Fitting a nanobody to a Sphingobacterium DUF3887 protein

A glutamate sits on a helix of our target, a DUF3887 domain-containing protein from Sphingobacterium, where two loops of the starting nanobody meet it. CDR2 offers it hydrogen bonds, while CDR3 rests against it and extends to nearby strands. All structures here are computed, and every verdict on binding is a prediction from a modeled interface rather than a measurement.

Target sequence: MRTIITILVMVLTNALYAQDTPSATNTSHLDIIHNFINDIANSESRSDVILNKHVWLSDSLDNDMYDYLEASIEEIKLNLSTKNIDEIQYISFQQLPRKETRDIDPEGKPTENMYFLKYKGRQMLAIYIEDNRIASFTLVSKGNRVAHFVTY

Starting nanobody: EVQLVESGGGLVQPGGSLRLSCAASGRTFSIMAMAWYRQAPGKGRELVAGITILGFPNYADSVKGRFTISRDNAKNTLYLQMNSLRPEDTAVYYCAASEELFLPGQLRYPDDFDYWGQGTLVTVSS

The two are predicted to dock like this:
Amino acid sequence: MRTIITILVMVLTNALYAQDTPSATNTSHLDIIHNFINDIANSESRSDVILNKHVWLSDSLDNDMYDYLEASIEEIKLNLSTKNIDEIQYISFQQLPRKETRDIDPEGKPTENMYFLKYKGRQMLAIYIEDNRIASFTLVSKGNRVAHFVTY
Amino acid sequence: EVQLVESGGGLVQPGGSLRLSCAASGRTFSIMAMAWYRQAPGKGRELVAGITILGFPNYADSVKGRFTISRDNAKNTLYLQMNSLRPEDTAVYYCAASEELFLPGQLRYPDDFDYWGQGTLVTVSS
């Protein structure tokens, strides 16, 4: 109840603000996404190995969804085979114009964990990070011109 | 550059069938996502069906169960099988191709497509 308590509250408040800064989280997330893309672009990497290494898959994931995700990694491999991956732009949700985000339903997911990969000005992939893993790389339609991230 | 040429349009009675083809030339067909769009008079182009590089299809709700998109990479040809045709299916049908990544269920707009055919007219009338 003295000046020390007031100083501790101020220090704790500053520490909480520093822990909540998007910049530190964004840097770690970009490394995770770069590693994912680099492994996909490696022609010798197997899609099942990439999935199990980078993507958060629940223990209850059914075989049809797993097969879909493996095929989706193969789609990305083929798409990247004609690109210079150093030219891919990694853009956060907050950096996108409103017209590109207004039709995305976050469904309670933190938008600061959402990233959009563009190549020569066109979006090629969207990624949602949770617990330092890729929780979704599938931004898909839920109808009525609205999209959402599907997790596994 | 990629060139796309549609064929197979024509006049058909309601309940009839048509098969549209889109012949592609130029770049490697097998690394492009493809779609069919249609445009009725006085309206904008609307997606009919899309297909990914690996062959995963998606359909507009208005054509689900009636239309089937397919691709034959050996022939560089995209197909649209249209069954149980209705007067509201009357439109010019366009083939489109993209170098962009298409996953099943992703939203797609005309601006996502790099190459377009000239269109083929489908008229459904009794």
């Amino acid at each position: 109840m003295r000046t020390i308590i007031t100083i501790l509250v101020m220090v704790l408040t500053n520490a909480l603000y520093a822990q909540d800064t998007p910049s530190a989280t964004n840097t770690s997330h970009l490394d995770i996404i770069h590693n994912f893309i680099n492994d996909i672009a490696n022609s010798e990497s197997r899609s099942d190995v990439i999935l199990n290494k980078h993507v958060w898959l629940s223990d209850s994931l059914d075989n049809d969804m797993y097969d879909y995700l493996e095929a989706s990694i193969e789609e990305i491999k083929l798409n990247l085979s004609t690109k210079n991956i150093d030219e891919i732009q990694y853009i956060s949700f907050q950096q996108l114009p409103r017209k590109e985000t207004r039709d995305i339903d976050p469904e309670g997911k933190p938008t600061e964990n959402m990233y959009f990969l563009k190549y020569k000005g066109r979006q090629m992939l969207a990624i949602y990070i949770e617990d330092n893993r890729i929780a979704s790389f599938t931004l898909v339609s839920k109808g009525n011109r609205v999209a959402h991230f599907v997790t596994y | 550059e990629v060139q796309l040429v549609e064929s197979g349009g024509g006049l058909v009675q309601p309940g009839g069938s048509l098969r549209l083809s889109c012949a592609a030339s130029g770049r490697t067909f097998s690394i492009m996502a493809m779609a069919w769009y249609r445009q009725a008079p006085g309206k904008g182009r609307e997606l009919v069906a899309g297909i990914t590089i690996l062959g995963f299809p998606n359909y507009a709700d208005s054509v689900k169960g009636r239309f089937t998109i397919s691709r034959d990479n050996a022939k560089n040809t995209l197909y649209l099988q249209m069954n149980s045709l209705r007067p509201e299916d009357t439109a010019v049908y366009y083939c489109a191709a993209s170098e962009e990544l298409f996953l099943p269920g992703q939203l797609r707009y005309p601006d996502d497509f790099d190459y377009w055919g000239q269109g083929t007219l489908v008229t459904v009338s009794s």

Residues are numbered sequentially along each chain, not by an antibody scheme. Each round makes one mutation in the baseline, the best design so far.

Q: What does D112Q do in CDR3?

A: It is predicted to boost binding, and it joins the baseline. Both aspartate and glutamine only graze the target's Arg122, so these contacts do not explain why dropping the negative charge helps.

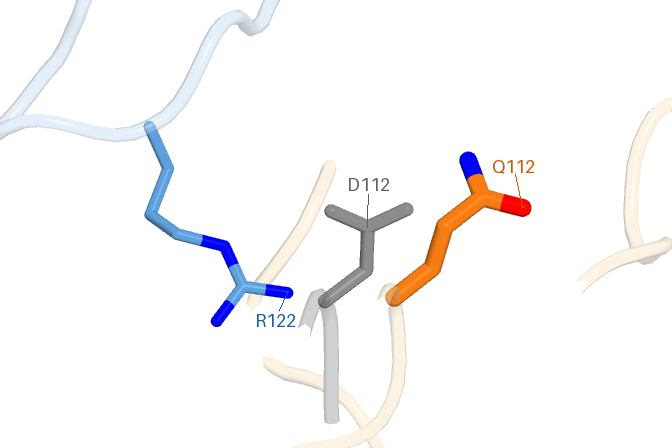
D112Q beside target Arg122, with the old side chain in gray, the new one in orange and target residues in blue. Each close-up shows one of several predicted models, with close polar atoms joined by dashes; the description keeps to bonds found in a majority of the models.

Q: How does I53A, in CDR2, fare?

A: Predicted affinity increases greatly, and the baseline becomes D112Q/I53A. Isoleucine lay against the target's Leu78, whereas alanine only brushes Leu78 and Glu75. Elsewhere, the nanobody's Ile31 now settles onto Leu78, and its Glu99 loses a backbone hydrogen bond to target Asn79. The smaller side chain may let CDR1 and CDR2 sit more comfortably on the helix.

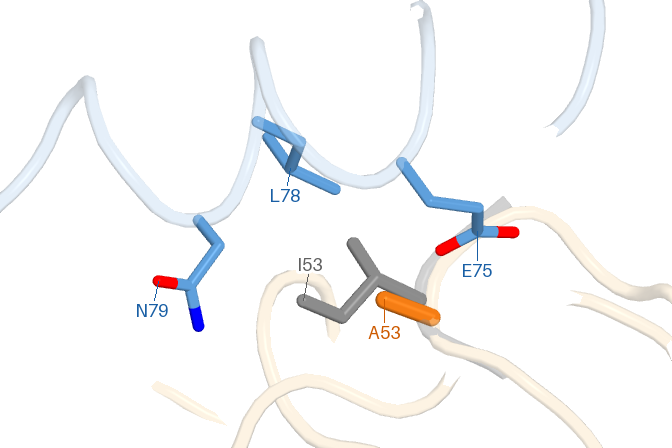
I53A with target Glu75, Leu78 and Asn79.

Q: What about L103G in CDR3?

A: This variant is predicted to bind far worse and is set aside. The leucine nestles against Ser72 and Ile76 on the target helix, and with glycine the model finds no reliable placement for the nanobody. Losing a hydrophobic contact and loosening the loop could both contribute.

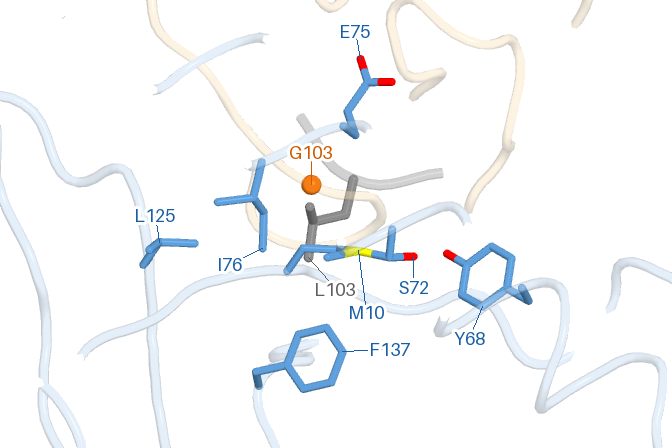
L103G among target residues including Tyr68, Ser72, Glu75 and Ile76.

Q: What happens with I31V in CDR1?

A: The mutation is predicted to be neutral, so Ile31 stays. Valine is one carbon smaller but still reaches the target's Leu78 and Thr82. Either branched, nonpolar side chain seems to suit this patch.

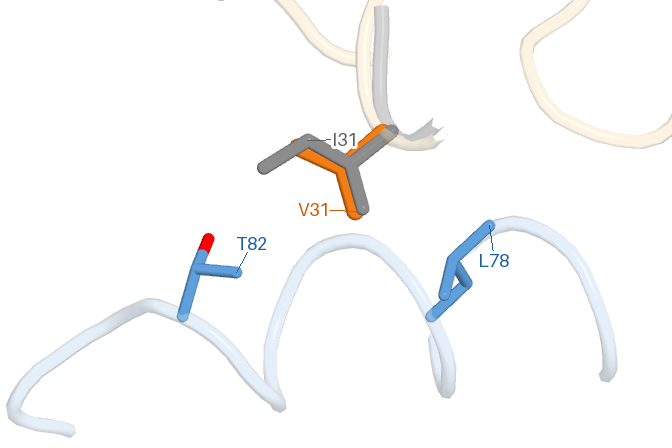
I31V with target Leu78 and Thr82.

Q: How does E100D, in CDR3, compare?

A: Predicted affinity holds about steady, and the baseline keeps Glu100. Glutamate both lies along the target's Arg122 and forms a salt bridge with it. The shorter aspartate retains just the salt bridge, suggesting that the extra packing is worth little.

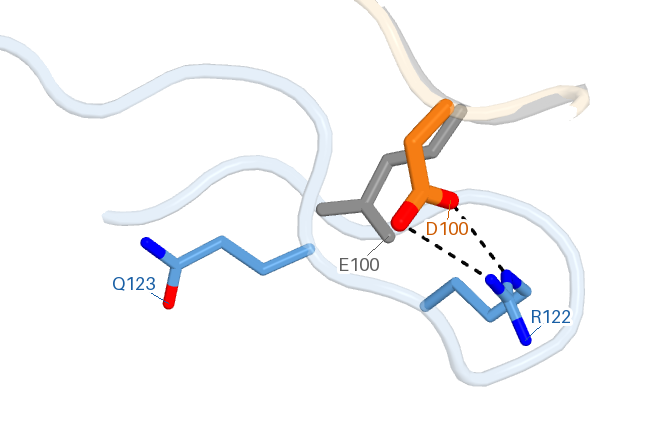
E100D with target Arg122 and Gln123.

Q: What comes of T52N in CDR2?

A: It is predicted to diminish binding sharply, so Thr52 remains. Threonine and asparagine each touch the target's Glu75 and hydrogen-bond to it, and the nanobody's Ala53 even gains a backbone hydrogen bond to that glutamate. The contacts leave the loss unexplained, though threonine's compact, branched shape may fit better than a longer amide.

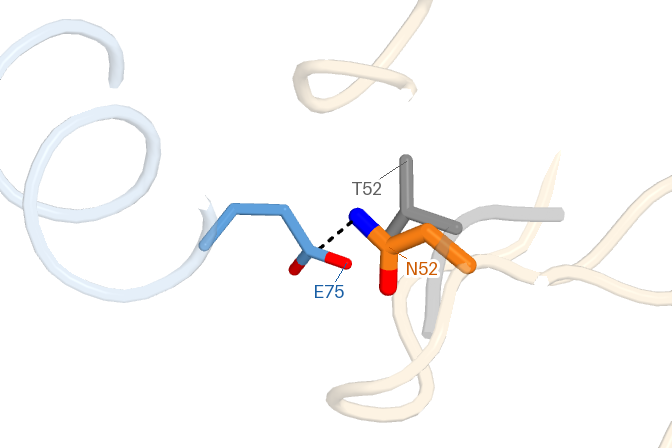
T52N beside target Glu75.

Q: And D114Q in CDR3?

A: The design is predicted to bind about as well, and the baseline is unchanged. Aspartate's salt bridge to the target's Arg122 gives way to simple packing by glutamine, and the nanobody's Glu100 loses its bridge to that arginine too. These charge pairs apparently add little, perhaps because water competes for them.

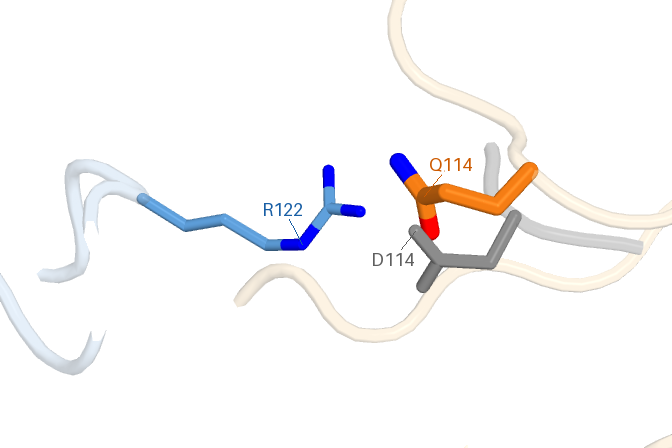
D114Q beside target Arg122.

Q: What is the effect of L101F in CDR3?

A: Predicted affinity decreases steeply, and the mutation is dropped. Leucine touches Glu75, Ile76 and Asn79 on the target helix as well as Met124 on a strand. Phenylalanine keeps all of these but Glu75. It is hydrophobic too, so the likely problem is shape: a broad, rigid ring may sit poorly between helix and strand.

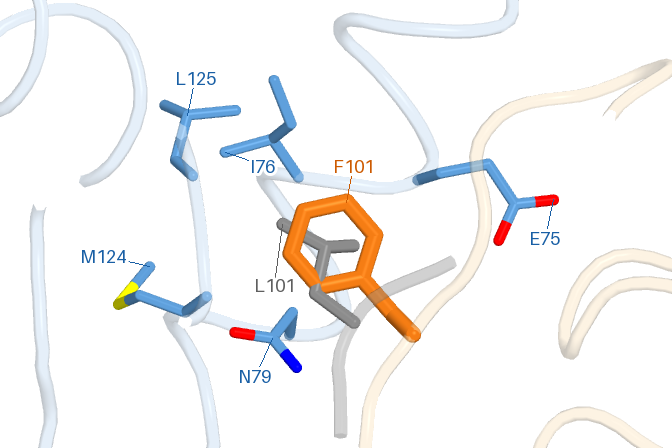
L101F with target Glu75, Ile76, Asn79, Met124 and Leu125.

Q: How does L107Y play out in CDR3?

A: It is predicted to be neutral and is not carried forward. Leucine rests on the target's Ser141, while tyrosine hardly reaches it. Close packing on this small polar residue appears to matter little.

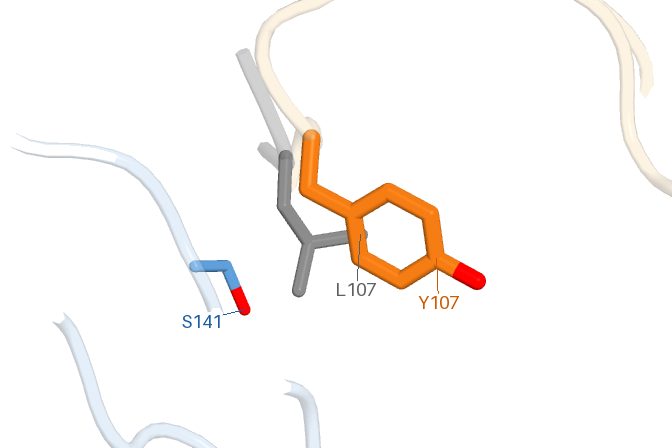
L107Y beside target Ser141.

Q: What does Y109A do in the same loop?

A: Predicted binding scarcely moves, leaving the baseline as it is. The tyrosine leans on Arg145 in a target loop, and alanine has no consistent contact with the target. Aromatic rings often pair well with arginine, but this pairing looks dispensable.

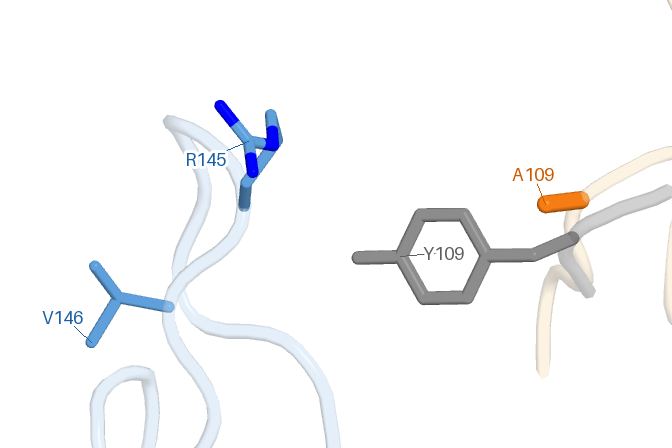
Y109A with target Arg145 and Val146.

Q: What about L101R in CDR3?

A: It is predicted to be strongly deleterious, so Leu101 stays. Where leucine fitted against the target's Glu75, Ile76, Asn79 and Met124, arginine yields no trustworthy model of the complex. A long, charged side chain probably clashes with the nonpolar character of Ile76 and Met124. Together with the phenylalanine round, this suggests that both shape and chemistry count here.

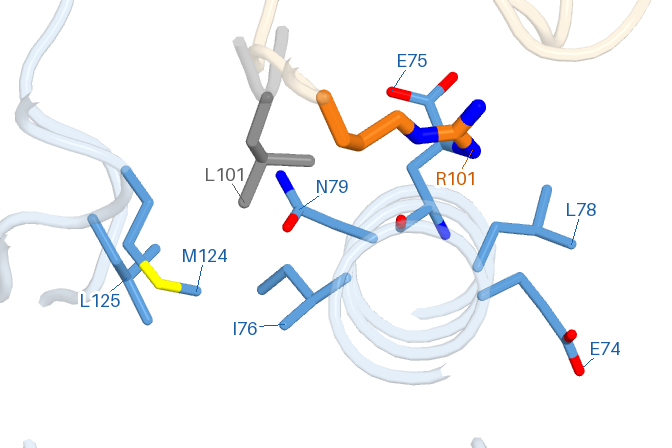
L101R among target residues including Glu75, Ile76, Asn79 and Met124.

Q: How does L54R fare in CDR2?

A: Predicted affinity is about the same, and Leu54 is retained. Like leucine, arginine lies across the target's Glu74, Glu75 and Leu78 and makes a backbone hydrogen bond to Glu75. Its hydrocarbon stem seems to stand in for leucine, while a new salt bridge to Glu74 brings no clear net gain.

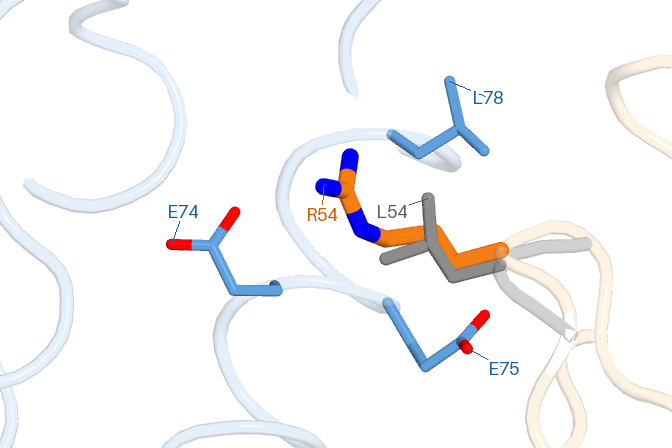
L54R with target Glu74, Glu75 and Leu78.

Q: And L54S at the same position?

A: This one is predicted to bind worse and is not kept. Serine preserves the backbone hydrogen bond to the target's Glu75 and adds another from its side chain, but gives up the packing on Glu74, Glu75 and Leu78. Since leucine and arginine both serve, the position seems to need enough length to cover this stretch of helix.

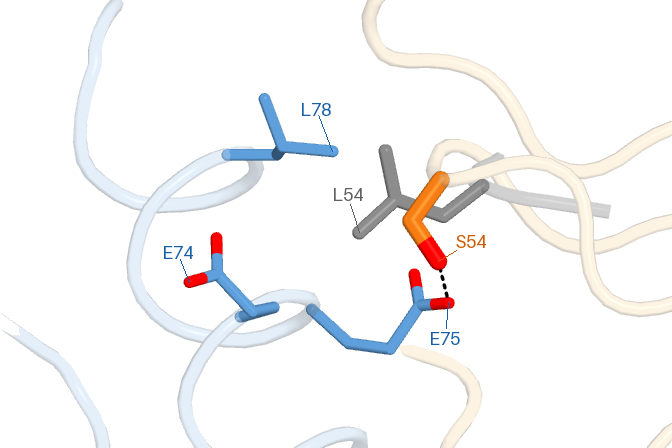
L54S with target Glu74, Glu75 and Leu78.

Q: What happens with S30R in CDR1?

A: The mutation is predicted to be neutral, and the baseline stands. Serine and arginine both merely skim the target's Leu78. A salt bridge appears elsewhere, between nanobody Asp111 and target Arg145, without evident benefit.

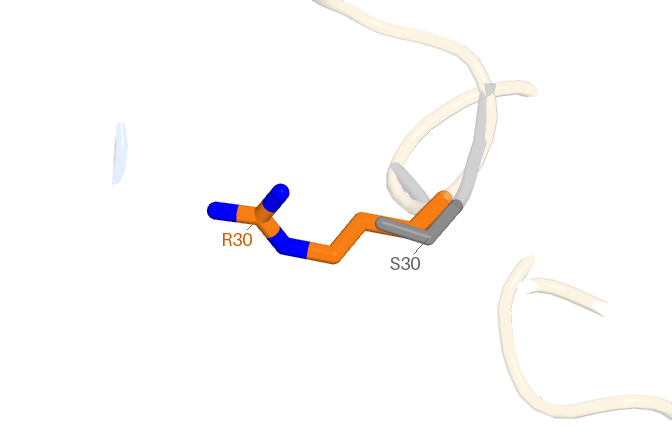
S30R, with no target residue near enough to be drawn.

Q: How does S30Y compare?

A: It is predicted to bind much like the baseline, so Ser30 remains. Tyrosine turns serine's glancing touch on the target's Leu78 into real packing. That may add little because the nanobody's Ile31 and Leu54 already cover this leucine.

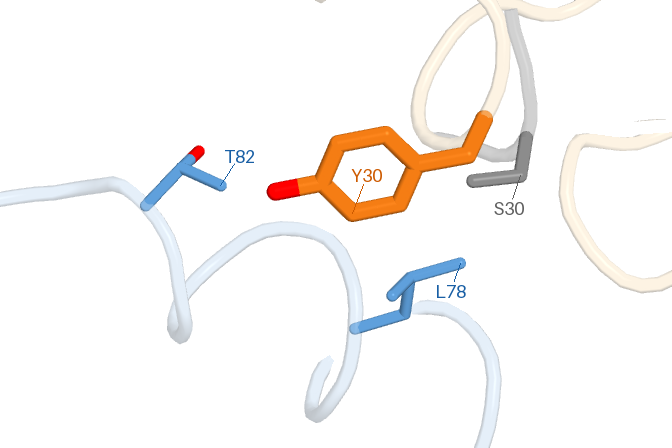
S30Y with target Leu78 and Thr82.

Q: What does A53G do in CDR2?

A: It is predicted to diminish binding greatly, and Ala53 is kept. Alanine and glycine both make only faint contact with the target's Glu75 and Leu78, so the contacts offer no explanation. Glycine may leave the loop too flexible, making alanine a useful middle ground between it and the bulky isoleucine.

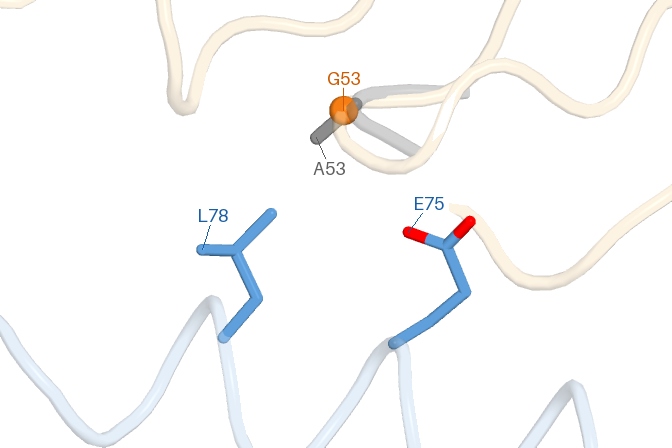
A53G with target Glu75 and Leu78.

The best design in the series is D112Q/I53A, which is predicted to bind far better than the starting nanobody and has a confidently modeled interface.

Final nanobody: EVQLVESGGGLVQPGGSLRLSCAASGRTFSIMAMAWYRQAPGKGRELVAGITALGFPNYADSVKGRFTISRDNAKNTLYLQMNSLRPEDTAVYYCAASEELFLPGQLRYPDQFDYWGQGTLVTVSS

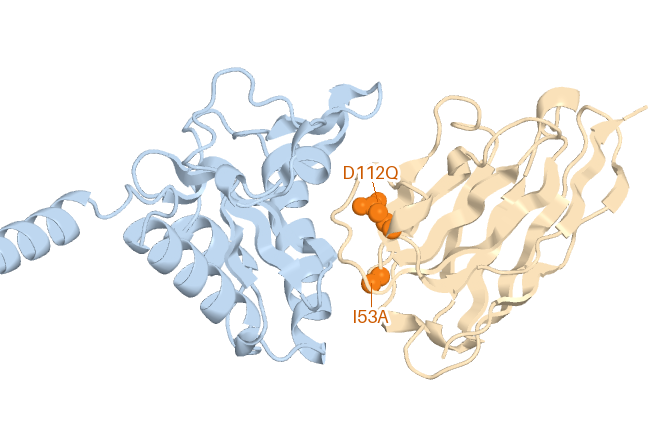
The whole final complex, with the target in pale blue, the nanobody in pale orange and the D112Q/I53A side chains as orange spheres.

The predictions favor a binder that fits closely along the target helix around Glu75. In CDR3, that means Leu101 spanning target Ile76 and Met124, and Leu103 against target Ser72 and Ile76. In CDR2, they favor Thr52 hydrogen-bonding to Glu75, a small alanine at 53, and a side chain at 54 long enough to cover target Glu74, Glu75 and Leu78. In CDR1, isoleucine or valine at 31 suits target Leu78 and Thr82. The nanobody's Phe56 and Pro104 also lie on the helix, and its Gln106 hydrogen-bonds to the backbone of target Leu139, but no round tests them.

Away from the helix, the predictions prefer glutamine to aspartate at binder position 112, which makes a backbone hydrogen bond to target Arg122 in the final model. They are largely indifferent to the changes tried at binder positions 30, 100, 107, 109 and 114, and extra salt bridges earn no clear reward. What they advise against is an aromatic ring or a positive charge at 101, glycine at 53 or 103, the bulk of isoleucine at 53, asparagine at 52, and trading the packing at 54 for a short polar side chain.